# Reading an antibody interface on a PRC-barrel domain, one swap at a time

Target, a PRC-barrel domain-containing protein from Halobacteriales (possibly one domain of it): MVAQFTDRHLGKRVVDHNGVEVGTVDDVRNGDLYVKVGPDADSETLSELHWDGTVNKEVHRLPDQYVSDITDTTVRITI
Starting binder, an antibody Fv with its heavy and light variable domains: VH: EVKLEESGGGLVQPGGSMKLSCVASRFPFSDSTMNWVRQSPEKGLEWVAQILYKYLGYATHYAESVKGRFTISRDDSKSSVYLQMNNLRAEDTGIYYCTGGSFTNWGQGTLVTVSA VL: DIVMTQAAPSVPVTPGESVSISCRSSKSLLDSEGSTNLYWFLQRPGQSPQLLIYRASIRYSGVPDRFSGSGSGTAFTLRISRVEAEDVGVYYCMQDLEDPYTFGAGTKLELK

Predicted complex (target, then binder):
């Protein structure tokens, strides 16, 4: 549900299906999560998210179709 | 409480060199892309240069009008960004701002005057 | 280069009234991620620019709700309801879709 993306998710770690950190939730606007890329982000994961094509950007929209689970501290993605 | 503070501006002759500095405090500098933007009556606000942060390889980008003459750099241990300006021209005259955090924070600006 | 056009160099206003400030881009500012790469800044007399609106319509933290942004594609509007004396200054739009990042020429808001 789109309504589950509220500002309570600010600051959560965004992790891939193996638990490897991609970044952190930097902003939540209009039900969308925006992720700032972090130090451990895997280049293949960034490519699958299409975040490697905008080299000047540090914050990217995370489409809700990629979100598989949200805990108190993390947002897990399917990739 | 966030503060970006530019320094190093002044009067310089055409063809001269100058280095601007910007020191950040209470700002997540090492995780922020930094930009220099200048302002003049003739051209208004004009983006000059950008340096990305560590995880984006400290990549640099420049306005065409300054390529080859200006160099942006940063020192994360000092929370500082720099603009080395060489072969200065009259059209480089203006107030130079450093700005970061996706243009959310701006310094007060430092005046650069290039005049014979 | 993307050209940002603010057709009105100034807009007079009576305090308490509402005004709109327009900006056009020479190219759509919608990126491949679905975000619109349009900013609004206010520069008050003697001050540096300050961010008001990003992503065309999102107010930056601490900006009063009488400021609102709208528009998509190539046409954008900043609306200021119930204008106050502190709103006087020059309003700029900017795009960061592609380098070079470019600004409009500014629209000065003046009290009449």
């Amino acid at each position: 549900m789109v309504a589950q993306f509220t500002d309570r998710h600010l600051g959560k770690r965004v992790v891939d299906h193996n638990g490897v950190e991609v970044g952190t939730v930097d902003d939540v606007r209009n039900g969308d999560l925006y992720v700032k890329v972090g130090p451990d982000a895997d280049s293949e994961t960034l490519s699958e998210l299409h975040w490697d094509g905008t080299v000047n950007k540090e914050v990217h929209r995370l489409p809700d179709q990629y979100v598989s689970d949200i805990t108190d501290t993390t947002v897990r993605i399917t990739i | 409480e966030v503060k970006l503070e530019e320094s190093g501006g002044g009067l310089v002759q055409p063809g001269g060199s100058m280095k601007l500095s910007c020191v950040a405090s209470r700002f997540p500098f090492s995780d922020s892309t930094m930009n220099w933007v200048r302002q003049s009556p003739e051209k208004g606000l004009e983006w000059v240069a950008q340096i990305l942060y560590k995880y984006l390889g400290y990549a640099t980008h420049y306005a065409e009008s300054v390529k080859g003459r200006f160099t942006i750099s940063r020192d994360d241990s000092k929370s500082s960004v720099y603009l080395q300006m060489n072969n200065l021209r009259a059209e480089d005259t203006g107030i130079y701002y450093c700005t970061g955090g996706s243009f959310t924070n701006w310094g007060q600006g430092t005046l650069v005057t290039v005049s014979a | 280069d993307i050209v940002m056009t603010q057709a009105a160099p100034s807009v007079p206003v009576t305090p308490g009234e509402s005004v709109s400030i327009s900006c056009r881009s020479s190219k759509s500012l919608l990126d491949s991620e679905g975000s619109t790469n349009l900013y609004w800044f206010l520069q008050r007399p003697g001050q540096s620019p300050q961010l008001l609106i990003y992503r065309a319509s999102i107010r930056y933290s601490g900006v009063p709700d009488r400021f609102s942004g709208s528009g998509s594609g190539t046409a954008f509007t900043l609306r200021i309801s119930r204008v106050e004396a502190e709103d006087v200054g020059v309003y700029y739009c900017m795009q960061d879709l592609e380098d070079p990042y470019t600004f409009g020429a500014g629209t000065k808001l003046e009290l009449k």

Everything below, structures and binding effects alike, was computed; the effects are plausible, but they are predictions and not measurements. Residues are numbered sequentially along each chain as shown, not by an antibody numbering scheme.

The site on the target mixes strands and loops. One loop runs from G38 to A41, beside the strand residues K36 and V37. Another runs from V55 to E58 and leads into V59, H60 and R61. R29 and Y34 lie on strands, with D27 nearby. The surface therefore offers positive charges (R29, K36, K57, R61), negative ones (D27, D40, E58) and greasy or flat patches (V37, P39, V55). Each mutant below was built on the current lead, meaning the best design up to that point, and compared with it.

## The first light-chain loop

The first mutant carried one swap, light S35R, in CDR-L1. The modelled interface deteriorated, so the starting design remained the current lead. Serine is small and neutral, while arginine is long and positively charged. Neither version was placed dependably against the target, so there are no trustworthy contacts at this position to explain the predicted loss.

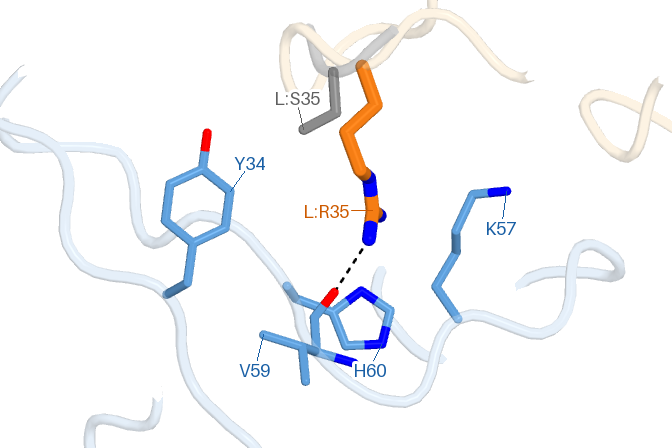
Close-up of light S35R, with the old side chain in gray, the new one in orange and target residues Y34, K57, V59 and H60 in blue. Each close-up shows one of several predicted models, with close polar atoms joined by dashes; the text counts only contacts that most of the models share.

## The second heavy-chain loop and the third light-chain loop

The next mutant combined heavy Y55A, in CDR-H2, with light Y101F, in CDR-L3. Computed binding went up, and the pair became the current lead. The model now gave a usable picture of both positions: heavy A55 sat against the target's P39, and light F101 lightly touched the target's N56. Alanine's small size may have let the heavy loop approach the loop around P39 more closely. The two swaps came together, though, so neither can claim the gain.

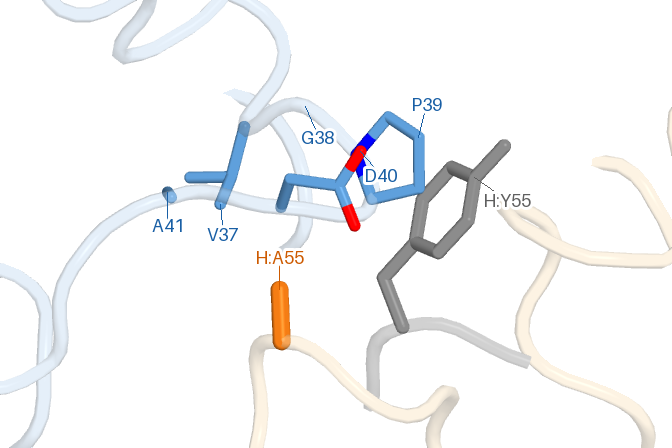
Close-up of heavy Y55A beside target residues V37, G38, P39, D40 and A41.

Light F101R came next, replacing an aromatic ring with a long, charged chain. This mutant was expected to be a weaker binder, and F101 stayed. Arginine did form something new, a side-chain hydrogen bond to the backbone of the target's N56. Elsewhere, heavy T33 no longer packed against the target's E58, nor heavy Y53 against its P39. One inference is that the new hydrogen bond did not make up for contacts lost on the heavy side.

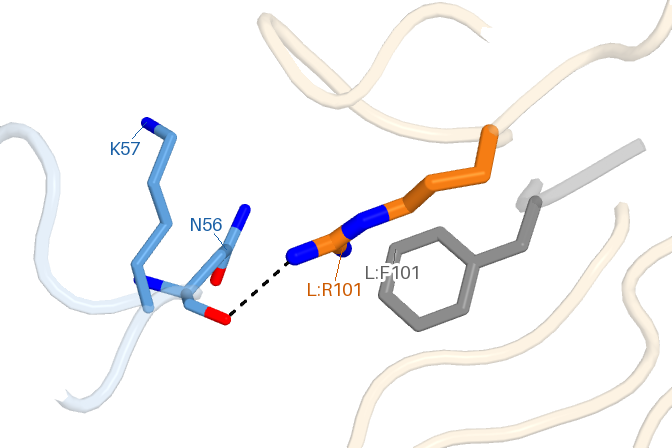
Close-up of light F101R beside target residues N56 and K57.

A four-part mutant followed: heavy D31N in CDR-H1, heavy Y53F and heavy A55Y in CDR-H2, and light F101Y in CDR-L3. It was computed to be strongly unfavorable, a large predicted loss, and none of the four swaps was kept. In the current lead, heavy D31 formed a salt bridge with the target's K36, heavy Y53 hydrogen-bonded to the backbone of V37 and packed on V37, P39 and E58, and heavy A55 lay on P39. In the mutant, the model no longer settled on a dependable arrangement, so none of these contacts could be relied on. Bulk returning at heavy 55 is one possible cause, but this mutant alone cannot separate it from the other three changes.

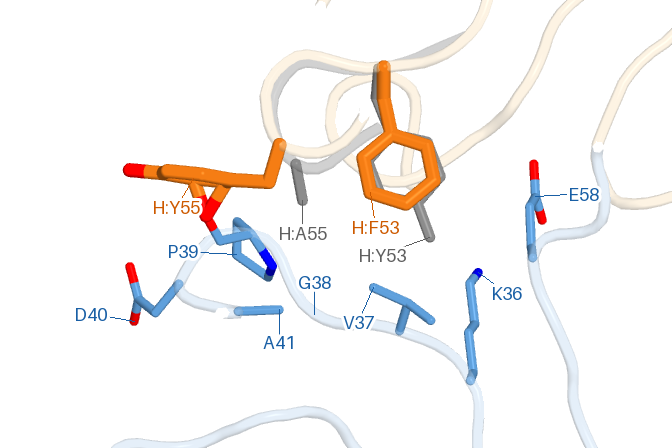
Close-up of heavy Y53F and heavy A55Y beside target residues K36, V37, G38, P39, D40, A41 and E58.

## The light-chain side of the site

Light D31G, in CDR-L1, removed a side chain and its negative charge. A predicted loss followed, and D31 was retained. The aspartate had made only light contact with the target's K57, and the glycine held no lasting contact at all. Some neighbors gained: light Y54 hydrogen-bonded to the target's D27, and light R55 packed on its Y34. The likeliest reason for the loss is that a negative charge suits the neighborhood of a lysine.

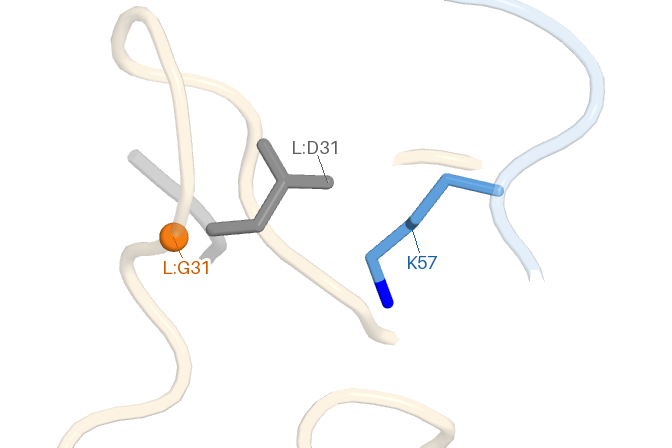
Close-up of light D31G beside target residue K57.

Light R55W, in CDR-L2, exchanged a positive charge for a large aromatic surface. The modelled interface deteriorated, and the arginine was kept. Light R55 had formed a salt bridge with the target's D27 while packing on R29, a residue of like charge. Tryptophan packed more widely, on R29, Y34 and V59, but could not form that salt bridge. Light S35 also lost its hydrogen bond to R29. The extra packing apparently did not repay the lost charge pairing.

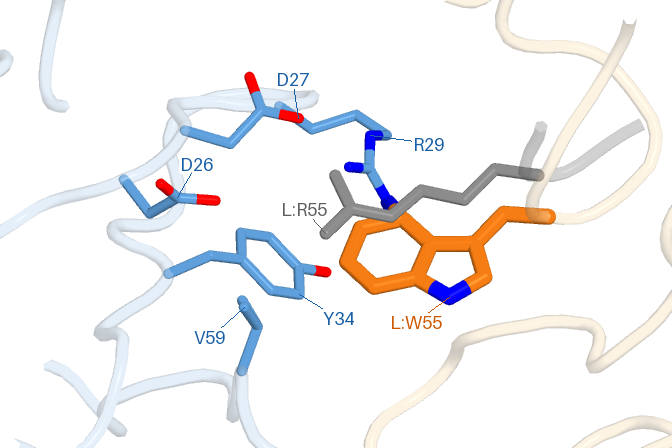
Close-up of light R55W beside target residues D26, D27, R29, Y34 and V59.

Two CDR-L3 swaps were then made together, light L97D and light F101Y. Computed binding was essentially unchanged, and the current lead stood. Light L97 had just brushed the target's K57, and D97 held no lasting contact there. Light Y101, with its added hydroxyl, formed a hydrogen bond to the target's N56. Meanwhile, heavy Y53 stopped packing on P39, and light S35 lost its hydrogen bond to R29. These gains and losses may have cancelled out, although the pair does not show what each swap did alone.

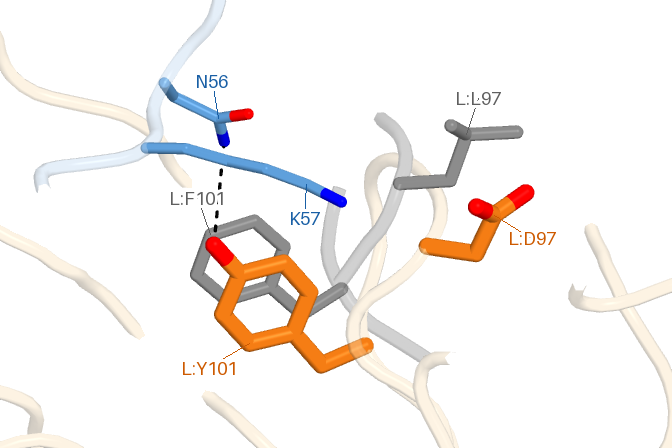
Close-up of light L97D and light F101Y beside target residues N56 and K57.

## The first and second heavy-chain loops

Heavy T33V, in CDR-H1, swapped threonine for a side chain of similar size without the hydroxyl. The predicted effect was neutral, and T33 stayed. The threonine side chain had hydrogen-bonded to the target's E58, and valine could not. Both versions kept the backbone hydrogen bond to E58 and the packing against it, which may be why so little changed.

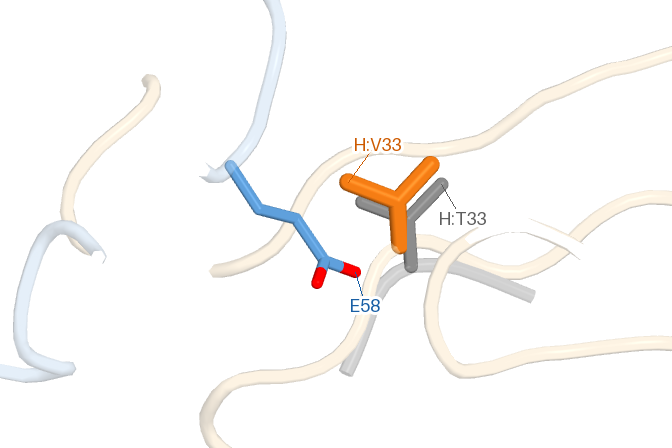
Close-up of heavy T33V beside target residue E58.

In CDR-H2, heavy Y53F removed just a hydroxyl. Again the model saw no real difference, and the tyrosine was kept. Heavy Y53 had used its side chain to hydrogen-bond to the backbone of the target's V37. Phenylalanine lost that bond and the packing on E58, but still lay on V37 and P39. The shared aromatic ring probably supplies most of what this position offers.

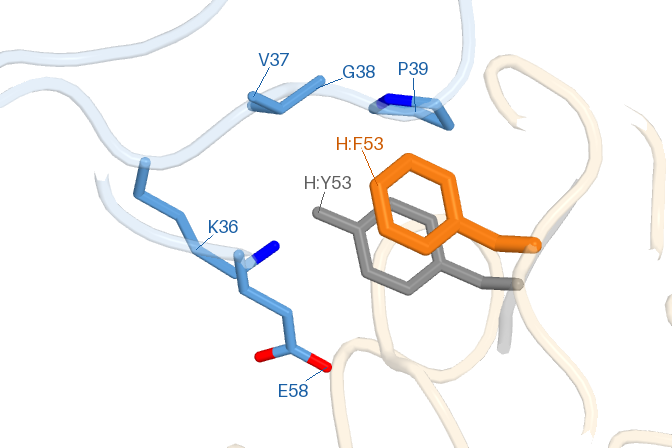
Close-up of heavy Y53F beside target residues K36, V37, G38, P39 and E58.

Another four-part mutant brought in heavy D31N (CDR-H1), heavy L52N (CDR-H2), light S35D (CDR-L1) and light I58S (CDR-L2). It was expected to be a stronger binder, and all four swaps were carried forward. Heavy N31 gave up the salt bridge with the target's K36 but kept the backbone hydrogen bond to it, and packed on K36, G38 and P39. Heavy L52 had only grazed N56, and N52 held no lasting contact. On the light chain, D35 exchanged a hydrogen bond to R29 for one to Y34, while S58 packed on R29. A negative charge at light 35 would suit a surface containing R29 and K57, but the predicted gain belongs to the group, not to any single swap.

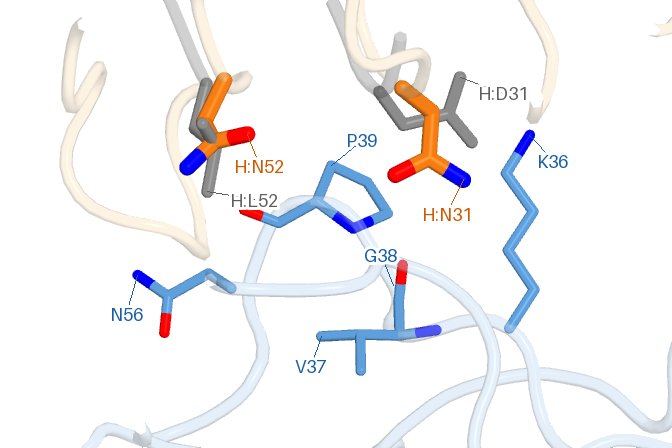
Close-up of heavy D31N and heavy L52N beside target residues K36, V37, G38, P39 and N56.

Heavy S102N, in CDR-H3, put a slightly larger polar side chain at the center of the antibody's surface. The mutant was computed to be unfavorable, and serine remained. Both side chains made the same slight contact with the target's E58 and V59. Heavy T33 even regained its hydrogen bond to E58, and heavy N52 formed one to N56. The contacts do not explain this loss.

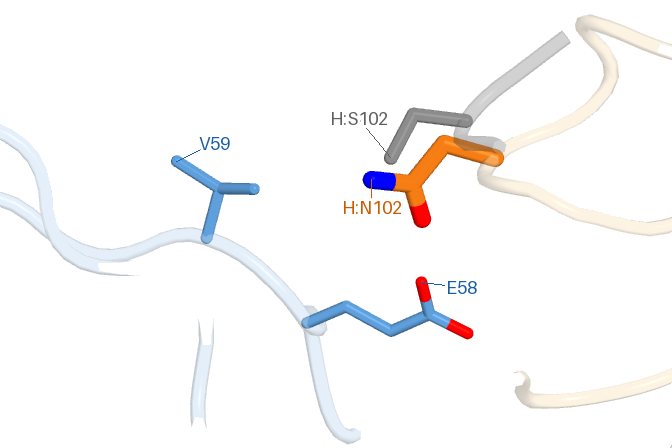
Close-up of heavy S102N beside target residues E58 and V59.

Heavy N31K returned to CDR-H1 with a positive charge. Computed binding went down, so N31 stayed in the current lead. The asparagine had a backbone hydrogen bond to the target's K36 and packed on K36, G38 and P39. Lysine kept the packing on K36 and P39 but lost the rest. Placing one lysine against another probably brought like charges together.

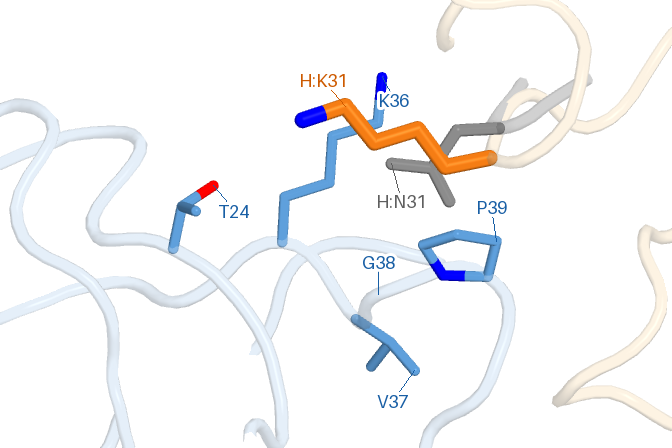
Close-up of heavy N31K beside target residues T24, K36, V37, G38 and P39.

The next mutant joined heavy T33S (CDR-H1), heavy N52H (CDR-H2), heavy S102W (CDR-H3) and light D31Y (CDR-L1). The modelled interface deteriorated, and all four swaps were dropped. Several local contacts nonetheless grew. Heavy S33 added a side-chain hydrogen bond to the target's E58, heavy H52 formed one to N56, and heavy W102 packed across N56, K57 and E58. On the other side of the balance, light Y31 lost the salt bridge that D31 now made with K57, and light E33 lost its contacts with H60 as the antibody settled into a shifted position. The missing salt bridge may have contributed, but the group does not isolate it.

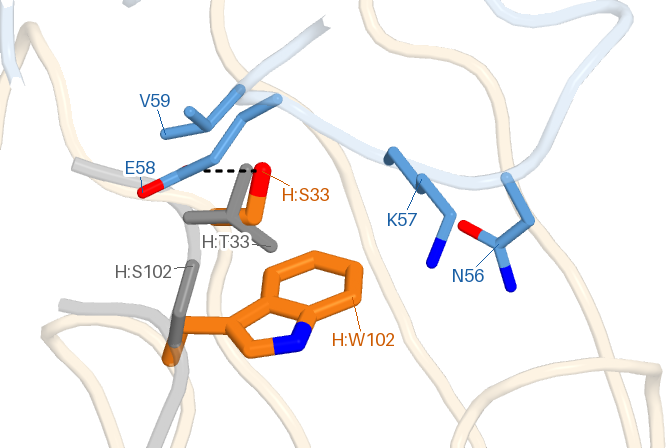
Close-up of heavy T33S and heavy S102W beside target residues N56, K57, E58 and V59.

## Heavy positions 33 and 56

Heavy T33H placed a larger, polar aromatic ring in CDR-H1. The result was a predicted gain, and H33 entered the current lead. Threonine had offered the target's E58 only a backbone hydrogen bond. Histidine kept that bond, packed on N56 and E58, and used its side chain to hydrogen-bond to the backbone of K57. The antibody also shifted, so that heavy N35 reached N56 while heavy Y53 lost its hydrogen bond to V37. The ring's greater contact surface is a reasonable explanation, though the shift contributed changes of its own.

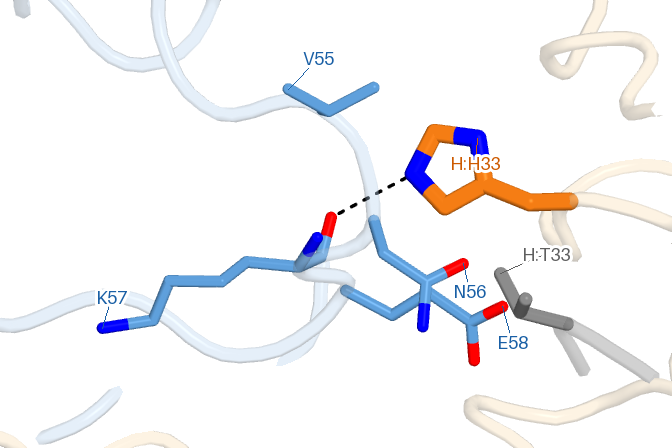
Close-up of heavy T33H beside target residues V55, N56, K57 and E58.

In CDR-H2, heavy L56F replaced a branched greasy side chain with a flat aromatic one. Computed binding went up again, and F56 was adopted. Leucine had been resting on the target's D52, a charged residue. Phenylalanine packed instead on V37 and L46, both greasy, which is probably a better match. Heavy Y53 recovered its hydrogen bond to the backbone of V37 and its packing on P39. In exchange, heavy H33 lost its side-chain bond to the backbone of K57, and heavy N35 lost its bond to N56.

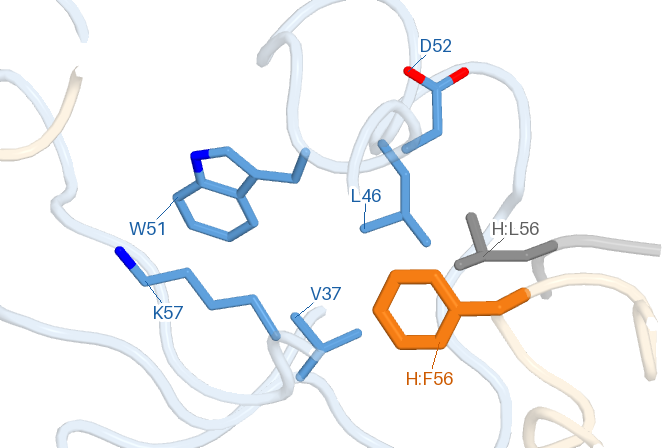
Close-up of heavy L56F beside target residues V37, L46, W51, D52 and K57.

## Light position 101 revisited

Light F101Y was now made on its own, in CDR-L3. No meaningful change was predicted, and phenylalanine stayed. F101 packed on the target's V55 and N56, whereas Y101 held no lasting contact. That packing may therefore add little to the predicted strength.

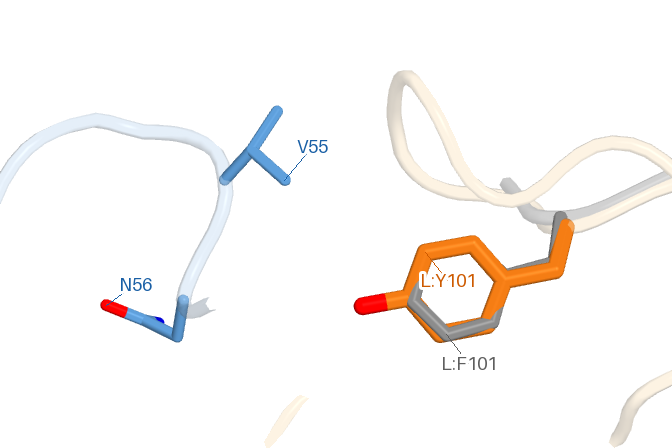
Close-up of light F101Y beside target residues V55 and N56.

## The complete interface

The best design overall was the lead established by heavy L56F. It was predicted to bind far better than the starting antibody, and its modelled placement was a confident one. Relative to the start, it carries heavy D31N, T33H, L52N, Y55A and L56F, and light S35D, I58S and Y101F.

Final design, heavy and light variable domains: VH: EVKLEESGGGLVQPGGSMKLSCVASRFPFSNSHMNWVRQSPEKGLEWVAQINYKAFGYATHYAESVKGRFTISRDDSKSSVYLQMNNLRAEDTGIYYCTGGSFTNWGQGTLVTVSA VL: DIVMTQAAPSVPVTPGESVSISCRSSKSLLDSEGDTNLYWFLQRPGQSPQLLIYRASSRYSGVPDRFSGSGSGTAFTLRISRVEAEDVGVYYCMQDLEDPFTFGAGTKLELK

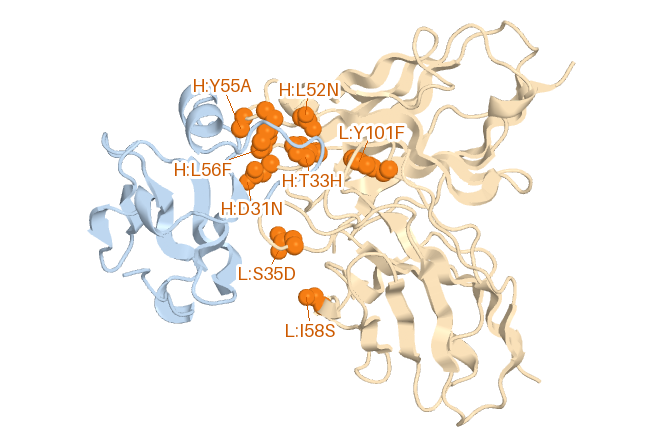
The whole final complex, with the target in pale blue, the binder in pale orange and the side chains that differ from the start shown as orange spheres.

## What this target wants from a binder

On the heavy side, the predictions favor shape-matched contact with the loop around P39 and the greasy patch beside it. Position 56 wants a flat aromatic: phenylalanine, on V37 and L46, improved on leucine as a single swap. Position 53 wants an aromatic ring, with the hydroxyl optional. Position 55 seems to want a small residue, although tyrosine and alanine were only compared alongside other swaps. Position 33 favors histidine near N56 and E58, while threonine and valine were interchangeable in an earlier lead. At position 31, asparagine sits well beside K36 and lysine should be avoided; whether asparagine is better than the original aspartate was never isolated. Position 102 is best left as serine, for reasons the contacts do not reveal.

On the light side, the predictions favor negative charge toward R29 and K57. Aspartate at 31 pairs with K57, and losing it to glycine was unfavorable. Aspartate at 35 pairs with both R29 and K57 in the final model. It arrived in a group, so its own share is uncertain, but arginine there was unfavorable in the starting design. E33 also pairs with K57, though it was never varied. Position 55 is the exception: it wants a positive charge, because arginine reaches D27, and tryptophan's broader packing was no substitute. Position 101 accepts phenylalanine or tyrosine but not arginine.

The broader lesson is to match charge with opposite charge and greasy surface with greasy surface, and not to judge a swap by the number of contacts it adds. Several mutants gained contacts and were still predicted to bind less well.